# Tuning an antibody against a STAS/SEC14 domain protein

The target was a STAS/SEC14 domain-containing protein from Rhodobacterales, or possibly a single domain of it. Its binding site was mostly helical, mixing charged side chains with small and medium-sized hydrophobic ones.

Target sequence: MAEFVVHHAEGLVRVTWHSELQAVYLKWYSEYDEGTRVRDAVLAALAWVRTNKVEHWVADVSTSPHALSERDYEWVSSDAFRVAILDSPLRKFVLIPPLPDSGQNDAWVADWEANTLSRFGDRVSARVCTTLDEARRFLTMSPA

The starting binder was an antibody Fv: VH: DVQLQESGPSLVKPSQTLSLTCSVTGDSISSREWSWIRKFPGNRLEYMGYVSNGGGTYYNPSLKSRISITRDTSKNQYYLDLNSVTTEDTATYYCANLGFDYWGQGTLVTVSA VL: DIVLTQSPATLSVTPGNSVSLSCRASQSINDLLHWYQQKSHESPRLLIKYASQSLSGIPSRFSGSGSGTDFTLSINSVETEDFGMYFCQQVFELPFTFGGGTKLEIK

Modelled complex:
Amino acid sequence: MAEFVVHHAEGLVRVTWHSELQAVYLKWYSEYDEGTRVRDAVLAALAWVRTNKVEHWVADVSTSPHALSERDYEWVSSDAFRVAILDSPLRKFVLIPPLPDSGQNDAWVADWEANTLSRFGDRVSARVCTTLDEARRFLTMSPA
Amino acid sequence: DVQLQESGPSLVKPSQTLSLTCSVTGDSISSREWSWIRKFPGNRLEYMGYVSNGGGTYYNPSLKSRISITRDTSKNQYYLDLNSVTTEDTATYYCANLGFDYWGQGTLVTVSA
Amino acid sequence: DIVLTQSPATLSVTPGNSVSLSCRASQSINDLLHWYQQKSHESPRLLIKYASQSLSGIPSRFSGSGSGTDFTLSINSVETEDFGMYFCQQVFELPFTFGGGTKLEIK
């Protein structure tokens, strides 16, 4: 099977297993939600990661016009979420950043790699990738 | 290997402050988040709060005006202070990390006149 | 706060038989549930993380299942050292909460 849908929230996010990248792939059509749909999707992806021993996580926000709500930003920044990530097999994180015409303010992207490394330490690596080919090269790269 | 050990008084009088120490060995206290949990007579467990690896805190709202969790990274210890105790605070107190992989042995604190 | 309801409160079993312990959450917690064993005068012993994740040093006769609101701890072929209290804990949102426990006893 070329694609397996792990979770889908209409108008928000589609979470798939991406076999070529060996990654759980989160395609965000929007990142803004006033309820729990962002958290539900992220937790479904994490549950898949734990069950299937997945080491790669791709967050694709290239067409997302809205950033996380304040509540969801606080949740992804929480210590409990940090512990859940560190308890998981995840080792490599890719961000595919907002395209210029998405309408999203992308100022946060410049610091994302450094902030991710600072938060999760030497057990993970992180890269902003503007194309899937760039993501593939990073995810398949052997550690030094 | 990470080990946690609670210490402090076993008897505290009502209205006083209950103060406990958790000593951590086998890891730096600044690398993890550290919790306090208590177990009442009758097997009810309550999560009290934690101190983060950066020194911030979370307190259970049921305790927020009475609880303080602090740490001393040079001694590799973190602390619980619970103010204005009553007999309802009689419990076994545990320290644990936020991932709950490591627990202390527990220390019984009785609040009695 | 999220309420966890454990059932039964007491479960009597002959060693060698298999049992299942139930934990039900008052709202969906995805798979963010842990299981503990606690014997008299001991600290809680973590058995299962995230509903179903096995831990090093825990006998393989312990397994967990469930997602959402309904969770099960299974003990295949109960041994005499398994008797004691069992607690579930949600780690979905603060304050984290525990179930009221199930006492597993002989016979």
């Amino acid at each position: 099977m070329a694609e397996f849908v792990v979770h889908h929230a209409e108008g928000l996010v589609r979470v798939t297993w991406h076999s070529e990248l060996q990654a759980v792939y989160l395609k965000w059509y929007s990142e803004y939600d006033e309820g729990t749909r962002v958290r539900d999707a992220v937790l479904a992806a994490l549950a898949w990661v734990r069950t299937n021993k997945v080491e790669h996580w791709v967050a694709d926000v290239s067409t997302s016009p809205h950033a996380l709500s304040e509540r969801d930003y606080e949740w992804v920044s929480s210590d409990a979420f940090r512990v859940a990530i560190l308890d998981s097999p995840l080792r490599k994180f890719v961000l595919i950043p907002p395209l210029p015409d998405s309408g999203q303010n992308d100022a946060w992207v410049a610091d994302w790699e450094a902030n991710t490394l600072s938060r999760f330490g030497d057990r993970v690596s992180a890269r902003v990738c503007t194309t899937l080919d760039e993501a593939r090269r990073f995810l398949t790269m052997s550690p030094a | 290997d990470v080990q946690l050990q609670e210490s402090g008084p076993s008897l505290v009088k009502p209205s006083q402050t209950l103060s406990l120490t958790c000593s951590v060995t086998g890891d730096s206290i600044s690398s993890r988040e550290w919790s306090w949990i208590r177990k009442f007579p009758g097997n009810r467990l309550e999560y009290m709060g934690y101190v983060s690896n950066g020194g911030g805190t979370y307190y259970n709202p049921s305790l927020k005006s009475r609880i303080s969790i602090t740490r001393d990274t040079s001694k590799n210890q973190y602390y619980l202070d619970l103010n204005s105790v009553t007999t309802e605070d009689t419990a076994t107190y545990y320290c644990a990390n936020l991932g709950f992989d490591y627990w202390g042995q527990g220390t019984l604190v009785t609040v009695s006149a | 706060d999220i309420v966890l309801t454990q059932s039964p409160a007491t479960l009597s079993v002959t060693p060698g038989n298999s049992v299942s312990l139930s934990c039900r959450a008052s709202q969906s917690i995805n798979d963010l549930l842990h299981w503990y064993q606690q014997k008299s005068h001991e600290s809680p012993r973590l058995l299962i993380k995230y509903a179903s994740q096995s831990l090093s040093g825990i006998p393989s006769r312990f397994s967990g299942s469930g997602s959402g609101t309904d969770f099960t701890l299974s003990i295949n072929s109960v041994e005499t050292e398994d008797f004691g209290m069992y607690f579930c804990q949600q780690v979905f949102e603060l304050p984290f909460t525990f179930g009221g426990g199930t006492k597993l006893e002989i016979k």

All structures were computed, and each mutation's effect was inferred from those predictions rather than measured. H: and L: mark the antibody's heavy and light chains, each numbered sequentially, and unprefixed residues belong to the target. Every mutant was compared with the template, meaning the best design up to that point.

## 1. H:T57→Y

H:T57, in CDR-H2, had no consistent contact with the target.

The tyrosine mutant was predicted to bind far less tightly than the template. It could not be placed reliably on the target, and the contacts did not explain why.

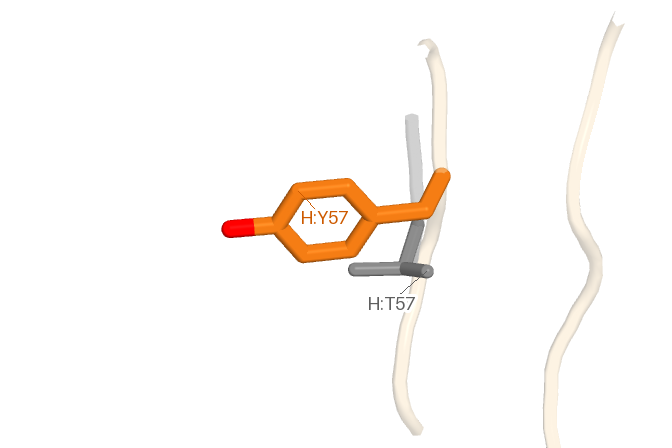
Close-up of H:T57→Y, with the old side chain gray and the new one orange; target residues, blue in these close-ups, are too distant to appear here. In every panel, a dashed line is a polar contact in that particular model; the text follows the consensus of the predictions, so the two can differ.

## 2. H:Y50→L

H:Y50, also in CDR-H2, lay against D79 and hydrogen-bonded to it.

Leucine here made for a much poorer predicted binder, with no trustworthy binding orientation. It has neither the ring nor the hydroxyl of tyrosine, so it probably left D79 without a well-matched partner.

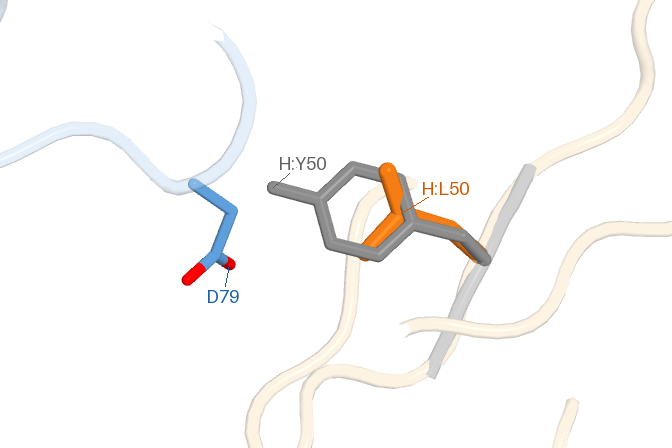
H:Y50→L beside D79, with the mutant laid onto the template's pose.

## 3. L:Y50→I

The light chain had its own tyrosine at position 50, in CDR-L2. It rested against R50 and D87 and hydrogen-bonded to D87.

Predicted affinity fell sharply with isoleucine, and no dependable complex emerged. A short, branched hydrocarbon was probably unable to reach across these charged residues, and it could not supply the hydrogen bond.

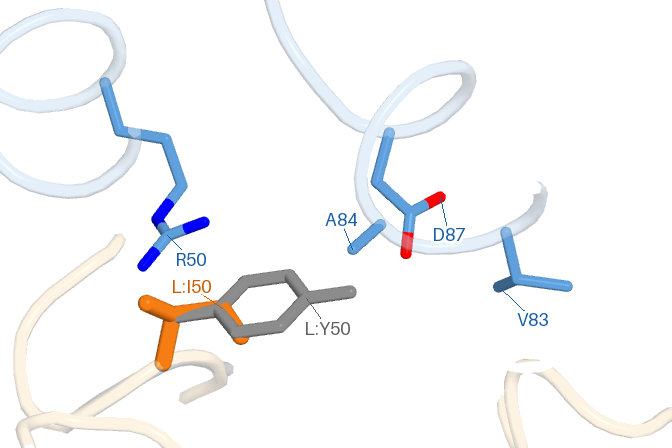
L:Y50→I, overlaid on the template's pose, with R50, V83, A84 and D87.

## 4. L:L32→I

L:L32, in CDR-L1, made a hydrophobic contact with L43.

The mutant was expected to bind less tightly than the template. Isoleucine still touched L43, so the contacts alone did not account for the drop. Its branch sits closer to the backbone than leucine's, which may have made the fit less comfortable.

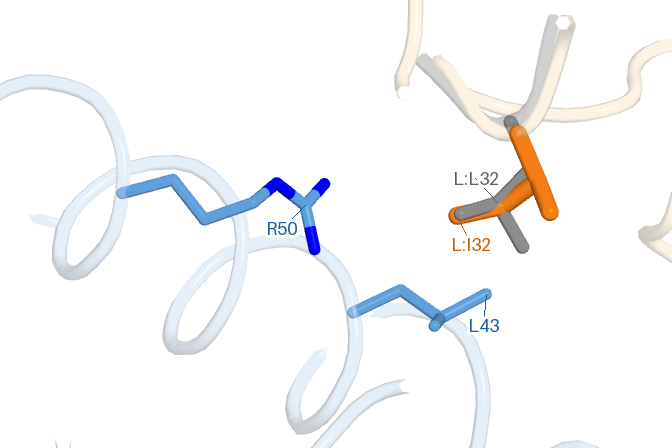
L:L32→I near L43 and R50.

## 5. L:Y50→F

This mutation kept the ring that lay against R50 and D87 but removed the hydroxyl that bonded to D87.

The result was predicted to be a far poorer binder, and its position on the target was uncertain. With so little else changed, the hydroxyl's hydrogen bond was the likeliest missing ingredient.

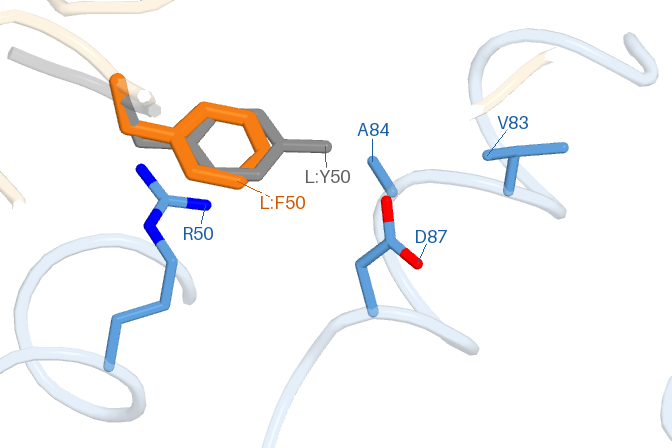
L:Y50→F with R50, V83, A84 and D87.

## 6. L:N30→L

L:N30, a small polar residue in CDR-L1, sat against L43.

Computed affinity decreased steeply, and the mutant had no reliable docked arrangement. Pairing leucine with leucine might have looked attractive, and the contacts did not explain this result. Asparagine may have helped hold the loop's shape.

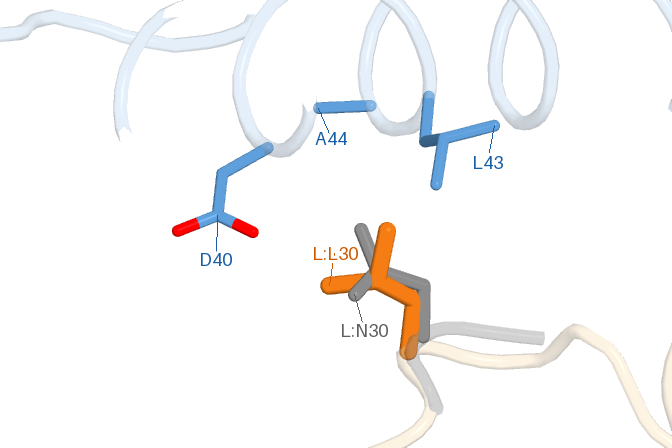
L:N30→L, superimposed on the template's pose, near D40, L43 and A44.

## 7. L:L32→K

Lysine replaced the CDR-L1 leucine that touched L43.

This mutant was modelled as binding much less tightly, with no convincing placement. A positive charge would be unwelcome beside hydrophobic L43 and the nearby R50. Together with the isoleucine result, this suggested that both shape and chemistry mattered here.

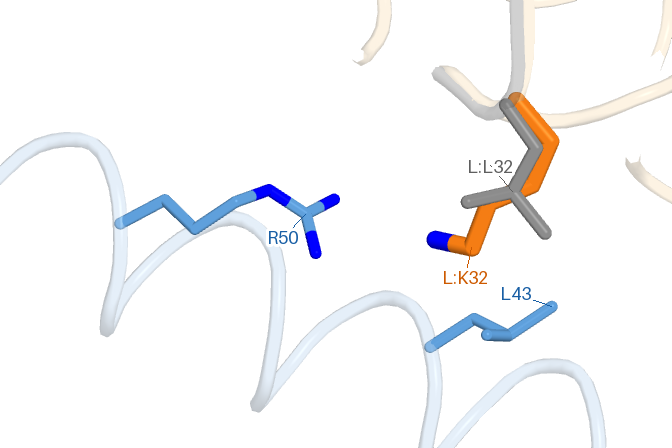
L:L32→K, set onto the template's pose, with L43 and R50.

## 8. L:F92→L

L:F92, in CDR-L3, leaned on both R39 and L43.

Leucine gave a better predicted binder, and this mutant became the template. L:L92 kept the contact with R39 and lost the one with L43, while its neighbor L:E93 gained a salt bridge to R39. The smaller side chain may have made room for that charge pair while still covering the arginine's hydrocarbon stem.

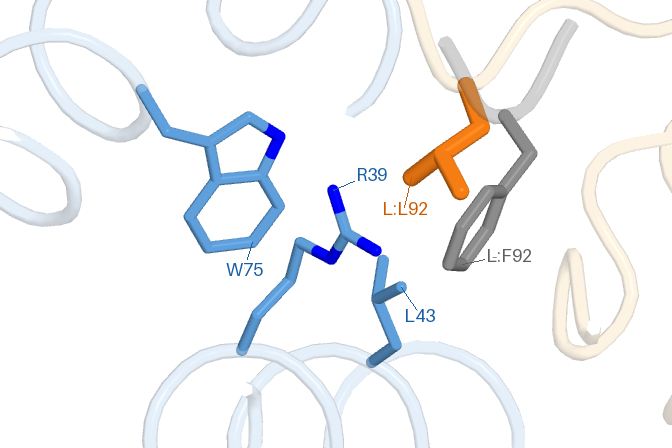
L:F92→L among R39, L43 and W75.

## 9. L:L92→R

The newly introduced leucine, which touched R39, was exchanged for arginine.

Predicted affinity dropped far below the template's. L:R92 formed a salt bridge with D40 and touched L43, but it also brought a positive charge close to R39, and the bridge between L:E93 and R39 disappeared. That repulsion and loss probably outweighed the new pairing.

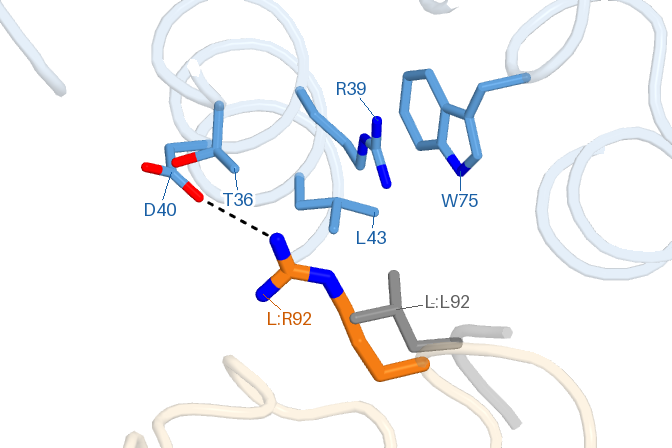
L:L92→R with T36, R39, D40, L43 and W75.

## 10. L:Y50→M

In the current template, L:Y50 contacted A84 as well as R50 and D87, and still hydrogen-bonded to D87.

The methionine mutant was predicted to bind far more weakly. Only the R50 contact remained at this position. Elsewhere, H:D101 no longer lay close to the like-charged D87, but any relief was apparently too small to make up for tyrosine's lost packing and hydrogen bond.

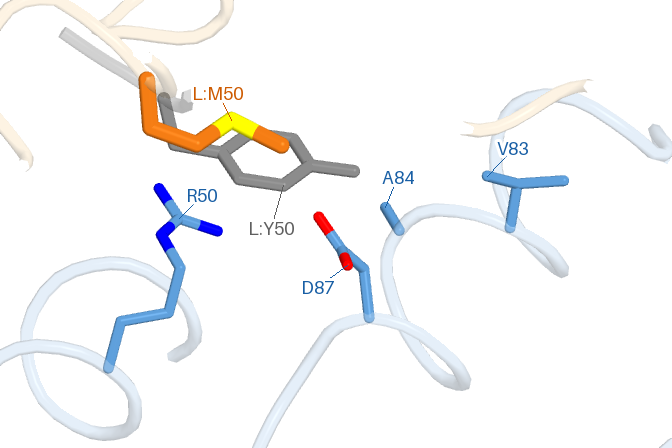
L:Y50→M beside R50, V83, A84 and D87.

## 11. H:E33→Q

H:E33, in CDR-H1, formed a salt bridge with R82 while pressing against D79, a fellow negative charge. Glutamine is similar in shape but neutral.

This was likely a much poorer binder, according to the prediction. H:Q33 hydrogen-bonded to R82 but lost the D79 contact, and L:L92 picked up a contact with W75. The salt bridge seemed to be worth more than the repulsion from D79 cost.

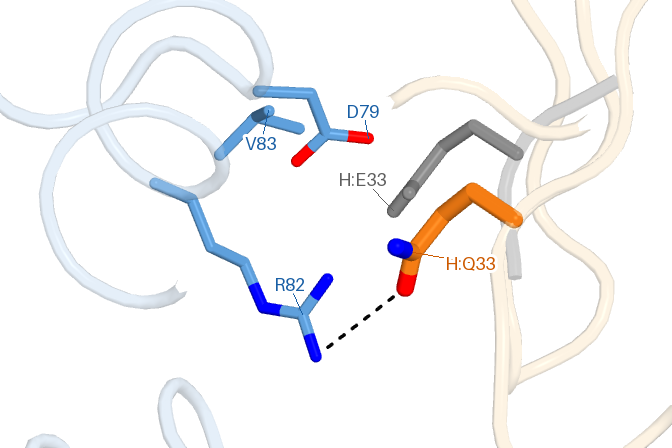
H:E33→Q with D79, R82 and V83.

## 12. L:Y50→F

Phenylalanine was tried again, now on the template carrying L:F92→L, where the tyrosine touched R50, A84 and D87 and bonded to D87.

Modelled affinity again decreased greatly. This time the ring could be seen resting against R50 and D87, without the hydrogen bond or the A84 contact. Every replacement tried here lacked the hydroxyl, which strengthened the case for its importance.

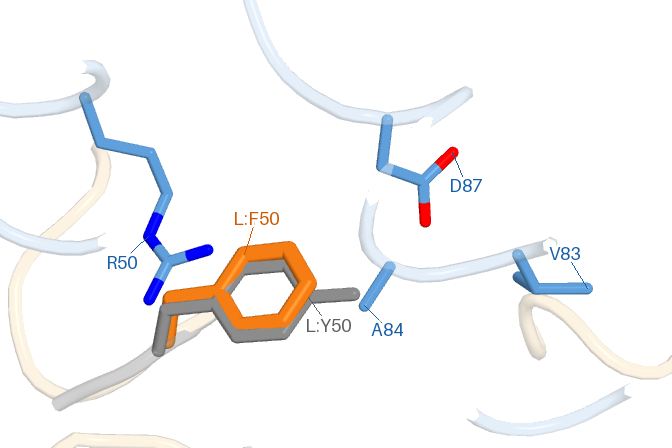
L:Y50→F in the L:L92 background, with R50, V83, A84 and D87.

## 13. H:E33→K

This mutation reversed the charge of the glutamate that paired with R82 and lay against D79.

The mutant was expected to bind far less tightly, and no reliable complex was found. Lysine could in principle have paired with D79, but it would also have repelled R82. As with glutamine, losing the negative charge was the probable problem.

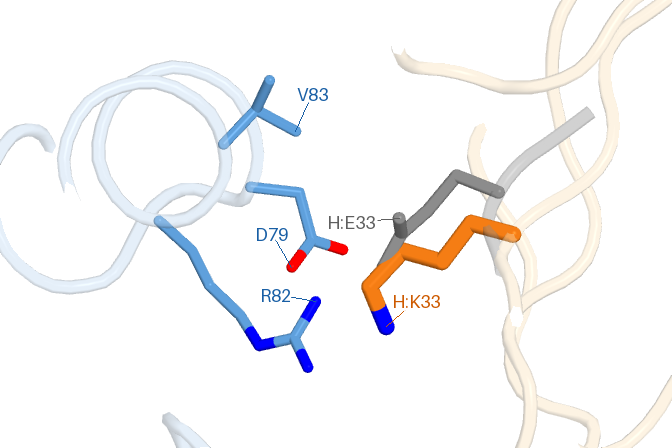
H:E33→K, placed on the template's pose, near D79, R82 and V83.

## 14. L:L92→Q

Glutamine, polar but uncharged, replaced the leucine lying against R39.

It made a far poorer predicted binder. L:Q92 still touched R39, so the contacts offered little explanation. Since both glutamine and arginine fared badly, the position seemed to prefer a nonpolar side chain.

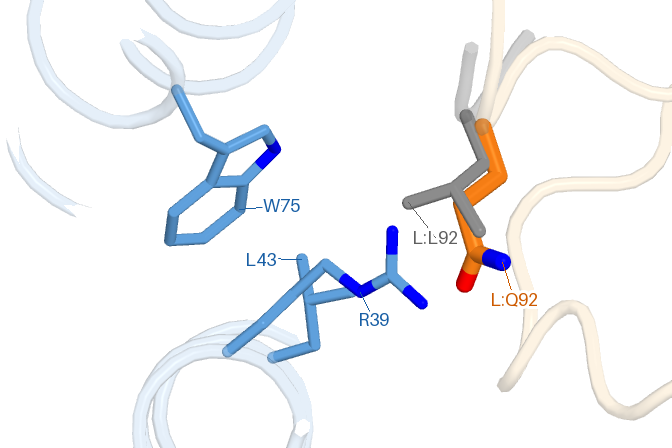
L:L92→Q near R39, L43 and W75.

## 15. H:N53→R

H:N53, in CDR-H2, only grazed R82.

Predicted affinity increased, and the mutation was kept. H:R53 lay against R82 and hydrogen-bonded to the backbone of R119. Its greater reach probably added enough contact to offset having two positive charges close together. Arginines can stack against each other, and the salt bridge from H:E33 to R82 may have softened the repulsion.

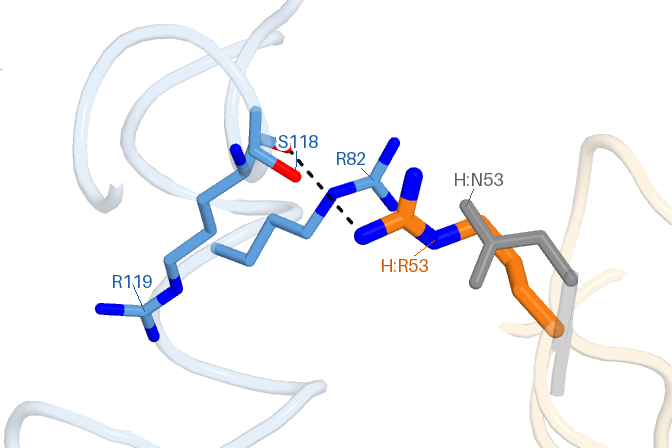
H:N53→R with R82, S118 and R119.

## What this target wanted

The best design combined L:F92→L and H:N53→R. It had a confidently modelled interface and was predicted to bind far better than the starting antibody.

Final sequence: VH: DVQLQESGPSLVKPSQTLSLTCSVTGDSISSREWSWIRKFPGNRLEYMGYVSRGGGTYYNPSLKSRISITRDTSKNQYYLDLNSVTTEDTATYYCANLGFDYWGQGTLVTVSA VL: DIVLTQSPATLSVTPGNSVSLSCRASQSINDLLHWYQQKSHESPRLLIKYASQSLSGIPSRFSGSGSGTDFTLSINSVETEDFGMYFCQQVLELPFTFGGGTKLEIK

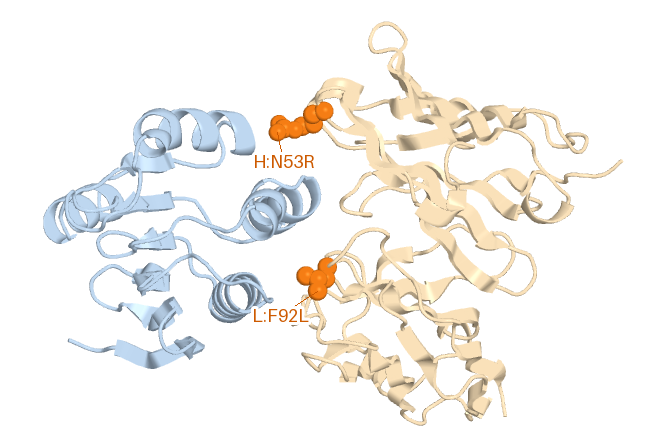
The whole final complex, with the target pale blue, the binder pale orange and the side chains that differ from the start as orange spheres.

The predictions favored tyrosines at H:Y50 and L:Y50, hydrogen-bonded to D79 and D87 respectively, and a negative charge at H:E33 facing R82. Near L43 they preferred the original L:N30 and L:L32. Beside R39 they favored the moderately sized, nonpolar L:L92, with L:E93 forming a salt bridge. At the edge of the site, the long H:R53 paid off, apparently by reaching R82 and the backbone of R119.

Other contacts were present but untested: salt bridges from L:D31 to R50 and from L:K49 to D87, and packing of H:L98 against D79 and V83 and of L:F96 against A80.

The predictions argued against replacing either tyrosine with a purely nonpolar residue, neutralizing or reversing H:E33, putting polar or positive side chains in place of L:L92, and swapping L:L32 for lysine or even isoleucine. Leucine at L:N30 and tyrosine at H:T57 were also disfavored. Nearby like charges were not in themselves a reason to mutate: both H:E33 and H:R53 had one, and both were favored over the alternatives tried.